User: The target is a hemerythrin-like domain-containing protein from unclassified Spirochaetota: MPFVEWKDELSVGVQSIDAQHKNLLGIINELHDAMQHGKGKDALFSVFEKMSQYADEHFTYEEKILTDHNYPLLAGQKAQHEEFTRKAEEFKEGFDSGRALISVSVLDFLRDWWVSHIAQSDKKYASFLEGKDVK

The starting binder is a 75-residue minibinder: SRKEAVKFMLKIIMQTLGELEDGQQNGVNVDEILDIFFAPSGEPPASDLSPEERNERIRRLMDMLIMMMIEMLMQ

Predicted structure:
């Protein structure tokens, strides 16, 4: 059984975006399977490249659709995206300048983000989170 | 940008997954990483765990990190 499965409740009503999401779930299952067999490090580079390509294509396309249709994000969702971006750019600057490698503060931020984000996102991804309670 | 912020955090998550796998396969000490994620929920320090309990906690964190990537890329 794959780690995550596509379910119709994940659909956003746009076939091209749904196809991108299905491709992402395939990449996620590839990584999870590799890690289950102790081969995760062998897969990390390939998976990161696939996810980076996905992010480049998906966020660019999503941004264009939202702009073209003047469709604003929900206020809470927008605030979460802006805070995440601000913190990530702050950490990236420290990392790129050589002041930090992986640090406690970055991982602390990820943990806090995850706990907060689950509470707000569980309607969309309830099937993924069921049995994965990591609070 | 949001795209660049997400890609940076994906890099951090992937690096952390690699370190956790080293913890399972090569005996690399990952207790600090585990405690960052599980001590706030009241779980015992990773240093108090048996090898089997530590490997299970590593697995739990790997699954959590993979779910974080899904959330970052699909939201």
């Amino acid at each position: 059984m794959p780690f995550v499965e596509w379910k119709d409740e994940l659909s956003v009503g746009v076939q091209s975006i749904d196809a991108q999401h299905k491709n992402l779930l395939g990449i996620i299952n590839e990584l999870h399977d590799a890690m289950q067999h102790g081969k995760g490090k062998d897969a990390l580079f390939s998976v990161f490249e696939k996810m980076s390509q996905y992010a480049d294509e998906h966020f660019t396309y999503e941004e264009k659709i939202l702009t073209d249709h003047n469709y604003p994000l929900l206020a809470g969702q927008k605030a979460q995206h802006e805070e995440f971006t601000r913190k990530a750019e702050e950490f990236k600057e420290g990392f790129d300048s050589g002041r930090a490698l992986i640090s406690v503060s970055v991982l602390d931020f990820l943990r806090d983000w995850w706990v907060s984000h689950i509470a707000q996102s569980d309607k969309k991804y309830a099937s993924f989170l069921e049995g994965k309670d990591v609070k | 940008s949001r795209k660049e912020a997400v890609k940076f955090m994906l890099k951090i998550i992937m690096q952390t997954l690699g370190e956790l796998e080293d913890g399972q396969q090569n005996g690399v000490n990952v207790d600090e990483i585990l405690d960052i994620f599980f001590a706030p929920s009241g779980e015992p320090p990773a240093s108090d765990l048996s090898p089997e309990e530590r490997n299970e906690r590593i697995r739990r964190l790997m699954d959590m990190l993979i779910m974080m990537m899904i959330e970052m890329l699909m939201q």

What is the site like?

Expert: It is a largely helical, hydrophobic surface with charged residues around it. Binder helices 1 and 3 make most of the contacts, while helix 2 lies against target V104, L107 and R111. All structures and binding changes here are computed, and none is confirmed by measurement.

User: What happens with L17Q and L73N?

Expert: Predicted affinity decreases sharply. L17 in helix 1 lay against target M35, and L73 in helix 3 against target L24, M51, Y54 and A55. The candidate cannot be placed reliably. Polar amides probably suit these greasy surfaces poorly, though either substitution could be responsible.

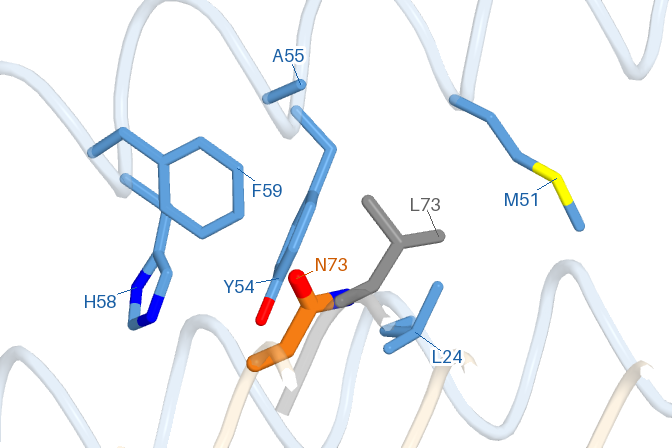
L73N overlaid on the earlier pose near target L24, M51 and Y54, with the old side chain gray, the new orange and target residues blue. Only one of the repeated predictions is pictured each time, with dashes for its possible hydrogen bonds; only those that persist from model to model count as bonds in the text.

User: And G18D with I66L?

Expert: This pair is expected to enhance affinity and gives the new working design. In helix 1, glycine hardly reached the target, whereas D18 forms a salt bridge with target K41 and touches L44. In helix 3, L66 keeps target F3 and H32 and trades I28 for L31 and M35. Either change could contribute.

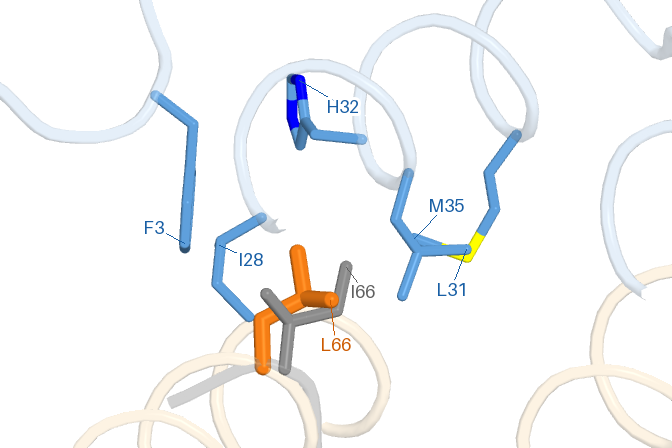
I66L with target F3, I28, L31, H32 and M35.

User: What about R2Q and I70F?

Expert: Predicted affinity decreases, so neither is kept. In helix 1, Q2 gives up arginine's salt bridge to target E62 and hydrogen-bonds to target H81. In helix 3, F70 leaves target V4 and F128 for target L10 and L24. The lost charge or the bulkier ring might explain the decline.

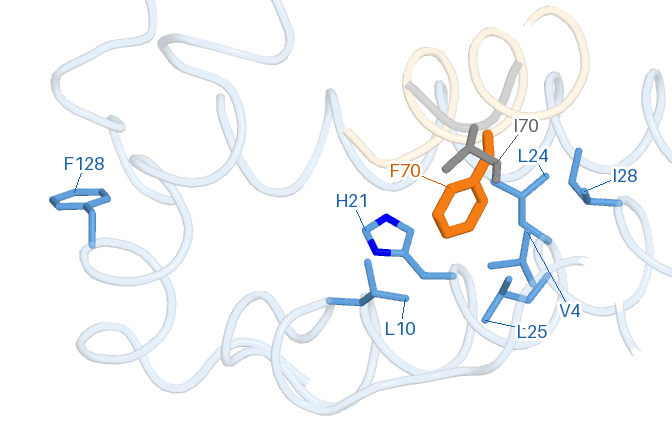
I70F with target V4, L10, L24, L25, I28 and F128.

User: How do F37V and R60F fare?

Expert: They are expected to reduce affinity greatly. F37 in helix 2 covered target L107 and R111, and R60 in helix 3 paired with target D133. No dependable binding arrangement emerges, perhaps because valine covers less surface and phenylalanine cannot pair with an acid.

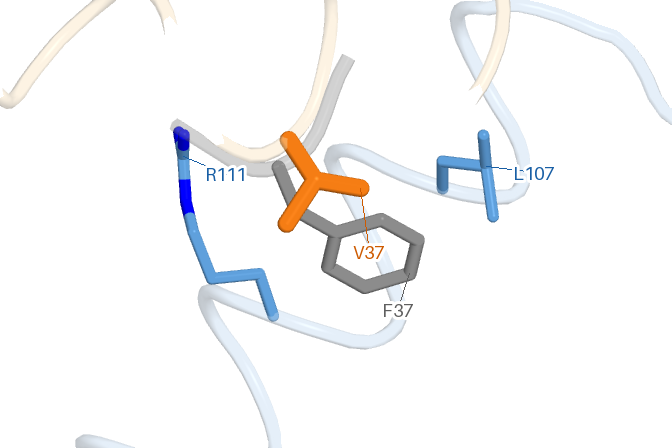
F37V beside target L107 and R111.

User: What does L66I do alone?

Expert: Predicted affinity is essentially unchanged, and the working design keeps leucine. Isoleucine regains target I28 and loses M35, so this patch seems to accept either isomer. That points to G18D as the likelier source of the earlier gain.

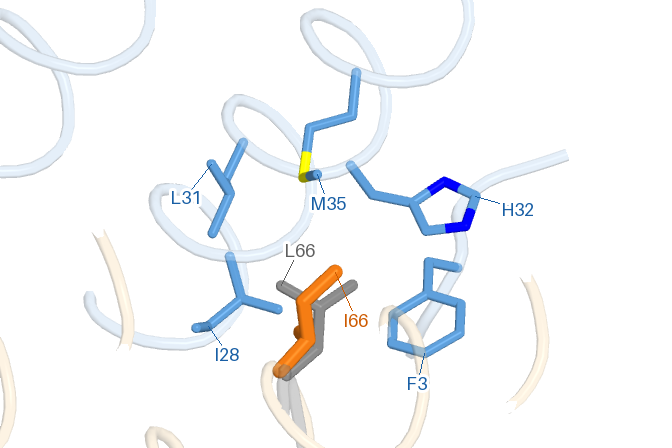
L66I among target F3, I28, L31, H32 and M35.

User: What of M9Y, I13V, L17K and E21I in helix 1?

Expert: Predicted affinity decreases steeply, and the model finds no trustworthy pose. M9 sat among target F84, A88, V106, F109 and L110, I13 touched target L110, and L17 met target M35; E21 made only glancing contact. Tyrosine may crowd the pocket, or lysine may bring charge to a nonpolar spot, but the causes cannot be separated.

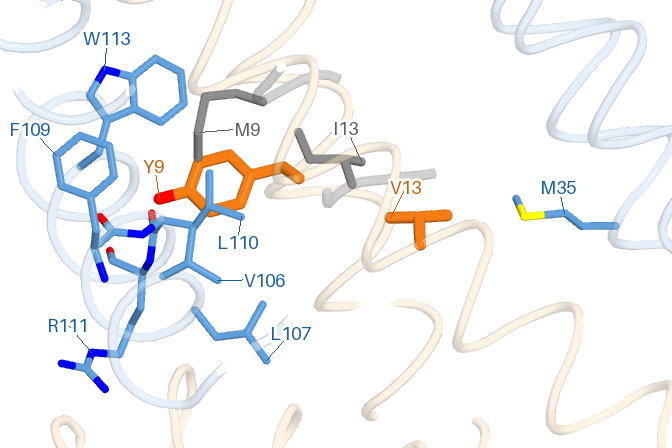
M9Y and I13V overlaid on the earlier pose near target V106, F109 and L110.

User: And M74A?

Expert: This substitution is expected to reduce affinity substantially. Near the end of helix 3, methionine rested against target H21 and L24. Alanine loses both and only grazes target H58 and E62, suggesting that the long side chain helps seat the helix.

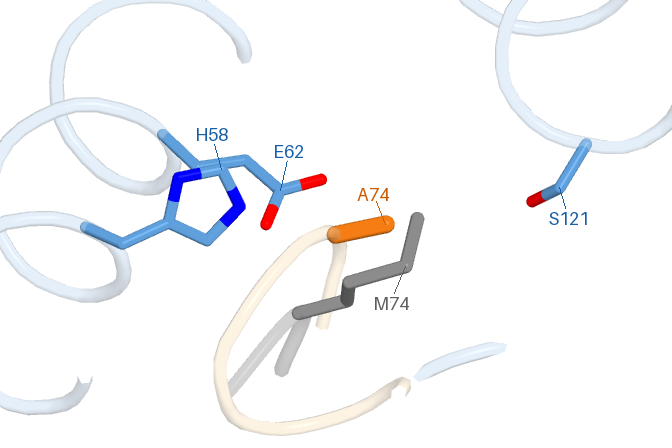
M74A with target H58, E62 and S121, the old binder overlaid on the new pose.

User: What about T16I?

Expert: Predicted affinity increases, and the working design takes it up. Threonine in helix 1 only brushed target I102 and L107, while isoleucine settles against I102. Replacing a hydroxyl with hydrocarbon plausibly suits these nonpolar neighbors.

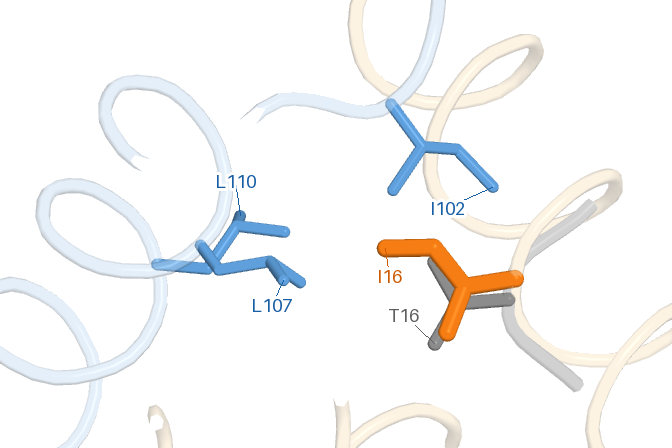
T16I beside target I102, L107 and L110.

User: How about K3S, Q25E, E32W and E71M?

Expert: Together they are expected to enhance affinity, and all four join the working design. In helix 1, S3 replaces lysine's packing with hydrogen bonds to target D56 and the A55 backbone, while E25 loses a hydrogen bond to target G38. In helix 2, W32 covers target I102, S103, V104 and L107, where glutamate had no stable contact. In helix 3, M71 stays against target W113 and Y125, losing the hydrogen bond to Y125 and exchanging I118 for H117. Added hydrophobic burial is a plausible explanation, but no substitution can be credited individually.

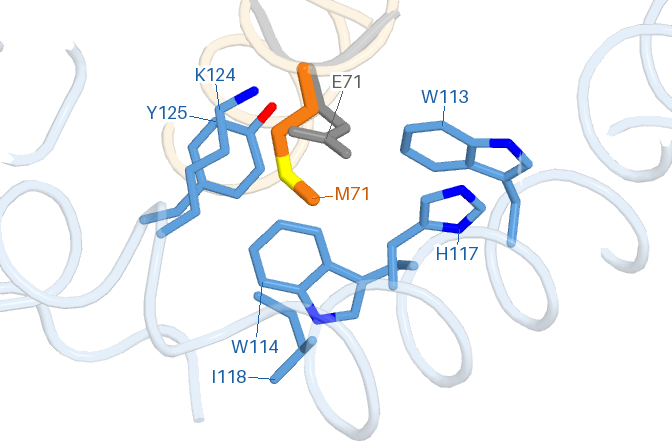
E71M with target W113, H117, I118 and Y125.

User: What happens with I13E, D18E, E25Q and R60H?

Expert: Predicted affinity holds about level, so the working design stands. E13 still touches target L110, and position 25 remains peripheral. E18 loses the salt bridge to target K41, and H60 the one to target D133. The contacts do not explain why these losses cost so little.

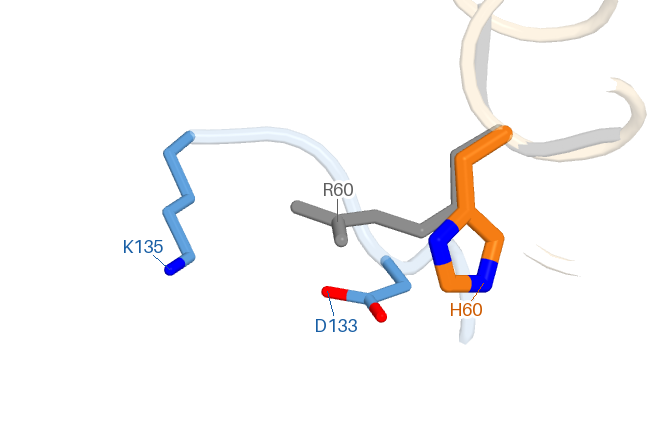
R60H near target D133 and K135.

User: And R2T, K7F, M14F and L17R?

Expert: A large decrease in affinity is predicted for this helix 1 set. T2 and F7 lose salt bridges to target E62 and D56, respectively. F14 gains target M35 but loses L44, V47 and M51, and R17 puts a charge against target M35. A rigid ring may fit less well than flexible methionine, though any of the four could matter.

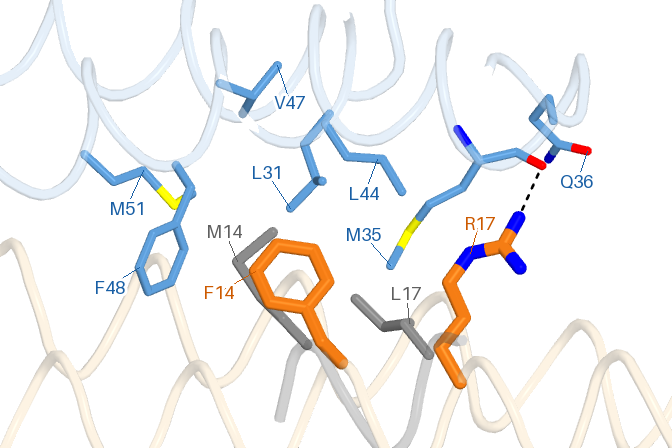
M14F and L17R with target L31, M35, L44, V47, F48 and M51.

User: What about R2N and R59K?

Expert: Affinity is expected to stay much the same, and neither is adopted. N2 loses the bridge to target E62 and most of its packing, while K59 in helix 3 loses a hydrogen bond to target Q36. Both polar links appear dispensable, which makes I70F the likelier cause of the decline seen alongside R2Q.

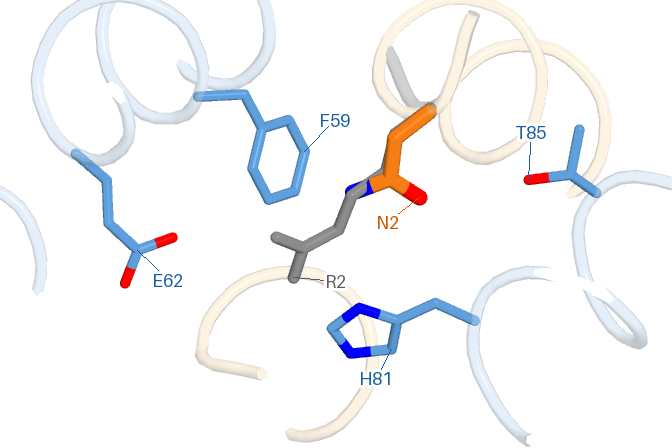
R2N near target F59, E62, H81 and T85.

User: How do K7R, I36E, L66F and M74F fare?

Expert: Predicted affinity decreases markedly. R7 does not keep the bridge to target D56, and E36 in helix 2 brings an acid near target D108, where repulsion is likely. F66 retains leucine's neighbors, while F74 swaps target L24 for L25. Their separate effects are unresolved.

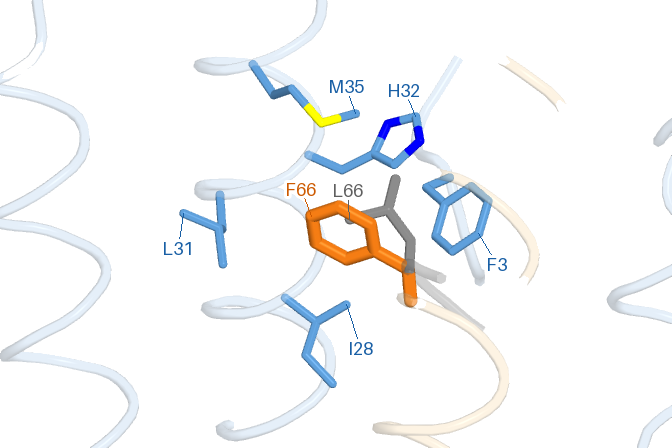
L66F among target F3, I28, L31, H32 and M35.

User: And I13Y?

Expert: It is expected to reduce affinity considerably. Tyrosine leaves target L110 for L31, and binder A5 and V6, farther along helix 1, lose target T85 and F84. Since glutamate was tolerated here in combination, ring bulk seems a likelier problem than polarity.

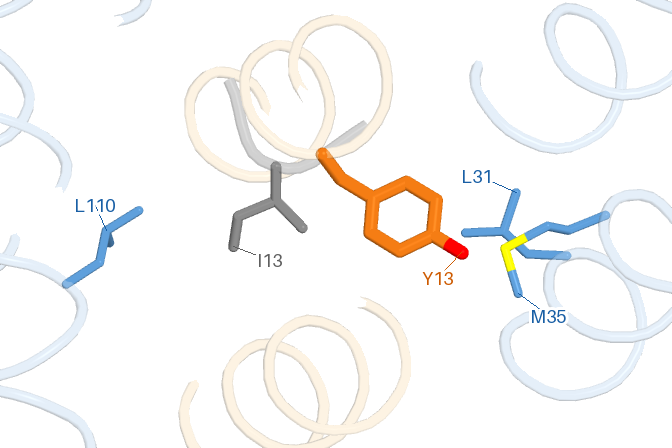
I13Y with target L31, M35 and L110.

User: What does E21R do?

Expert: Predicted affinity barely moves, so glutamate stays. It hydrogen-bonds to the target backbone at G40 and K41, whereas arginine bonds to the K39 backbone and touches target M35. This loop apparently accommodates either charge, as backbone offers both donors and acceptors.

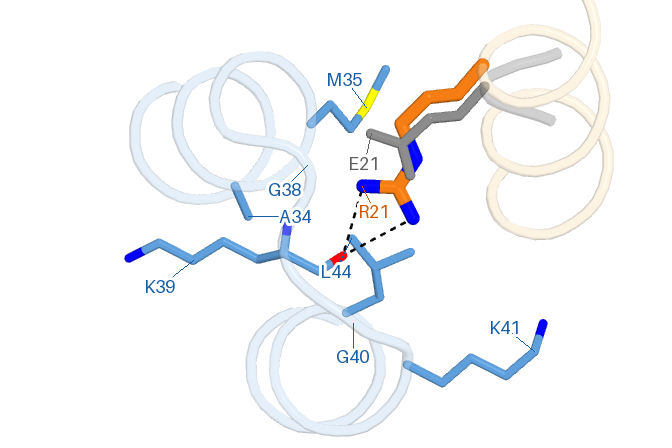
E21R near target M35, K39, G40 and K41.

User: What of R2L and K7S?

Expert: The pair is expected to reduce affinity and is set aside. L2 stays on target F59 and H81 without the E62 bridge, and the short S7 loses the bridge to target D56. Because R2N was tolerated, K7S is the stronger suspect, though it is not isolated.

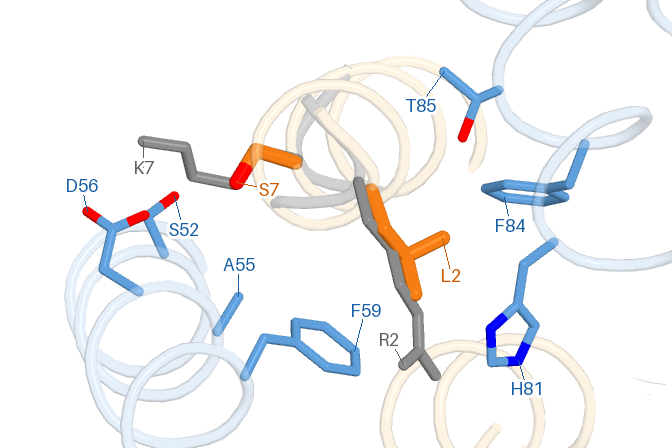
R2L and K7S with target S52, D56, F59 and H81.

User: And K11S?

Expert: No appreciable change in affinity is predicted, and lysine remains. Serine keeps target F48 but loses F95 and L101, suggesting that lysine's longer reach from helix 1 adds little.

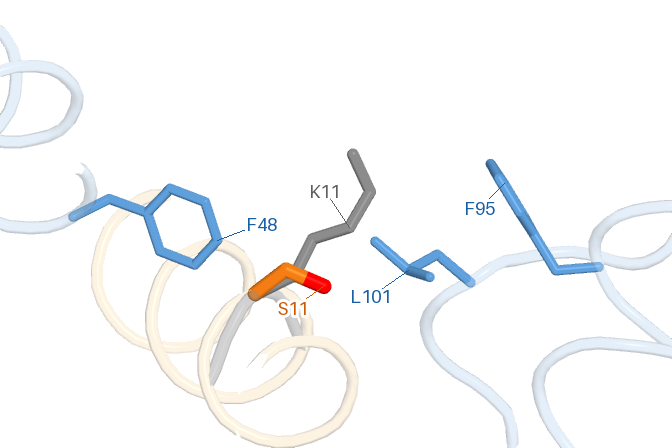
K11S beside target F48, F95 and L101.

User: How about K11E, I13R, I16R and I36M?

Expert: Predicted affinity decreases drastically, with no credible pose. K11 lay against target F48, F95 and L101, I13 against L110, I16 against I102 and L107, and I36 against V104 and L107. Two new arginines facing hydrophobic surface may be costly, but the other substitutions could contribute.

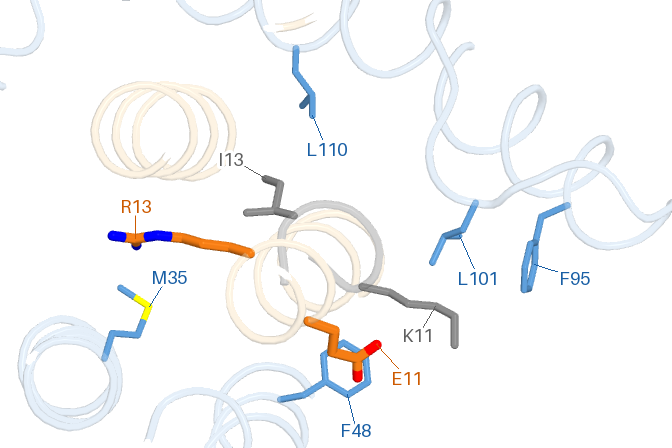
K11E and I13R overlaid on the earlier pose near target F48, F95, L101 and L110.

User: Which design comes out best?

Expert: The working design carrying K3S, T16I, G18D, Q25E, E32W, I66L and E71M. Its interface is confidently modelled, and its predicted affinity is far above that of the starting binder.

Its sequence is: SRSEAVKFMLKIIMQILDELEDGQENGVNVDWILDIFFAPSGEPPASDLSPEERNERIRRLMDMLLMMMIMMLMQ

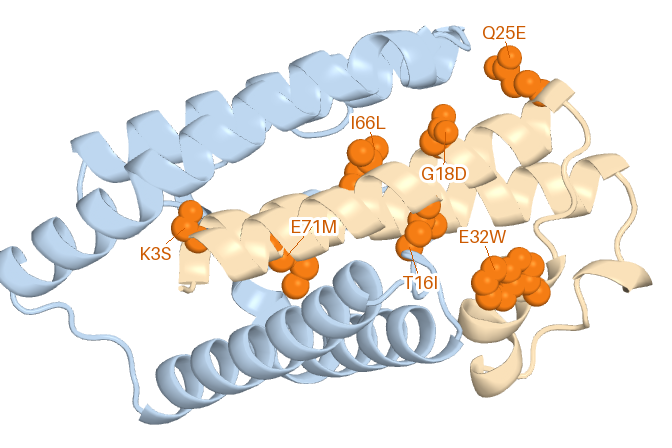
The whole final complex, with the target pale blue, the binder pale orange and side chains that differ from the start as orange spheres.

User: What does this target want from a binder?

Expert: The predictions favor broad hydrophobic packing from binder F8, M9 and M14 in helix 1, I36 and F37 in helix 2, and the methionine-rich stretch from 66 to 74 in helix 3. Single substitutions give the clearest guidance: isoleucine over threonine at 16, methionine over alanine at 74, isoleucine over tyrosine at 13, and either leucine or isoleucine at 66. S3, W32 and M71 are supported only as part of a group.

Around that core, the predictions lean toward aspartate at 18 near target K41, although its salt bridge seems dispensable in one combination, and lysine at 7 near target D56. Binder positions 2, 11, 21, 25 and 59 appear to allow some variation.

They argue against a bulky ring at 13 or a tiny side chain at 74. Less certainly, since these come from combinations, they disfavor rings at 9, 14 and 70, polar or charged side chains at 16, 17 and 73, and an acid at 36 beside target D108.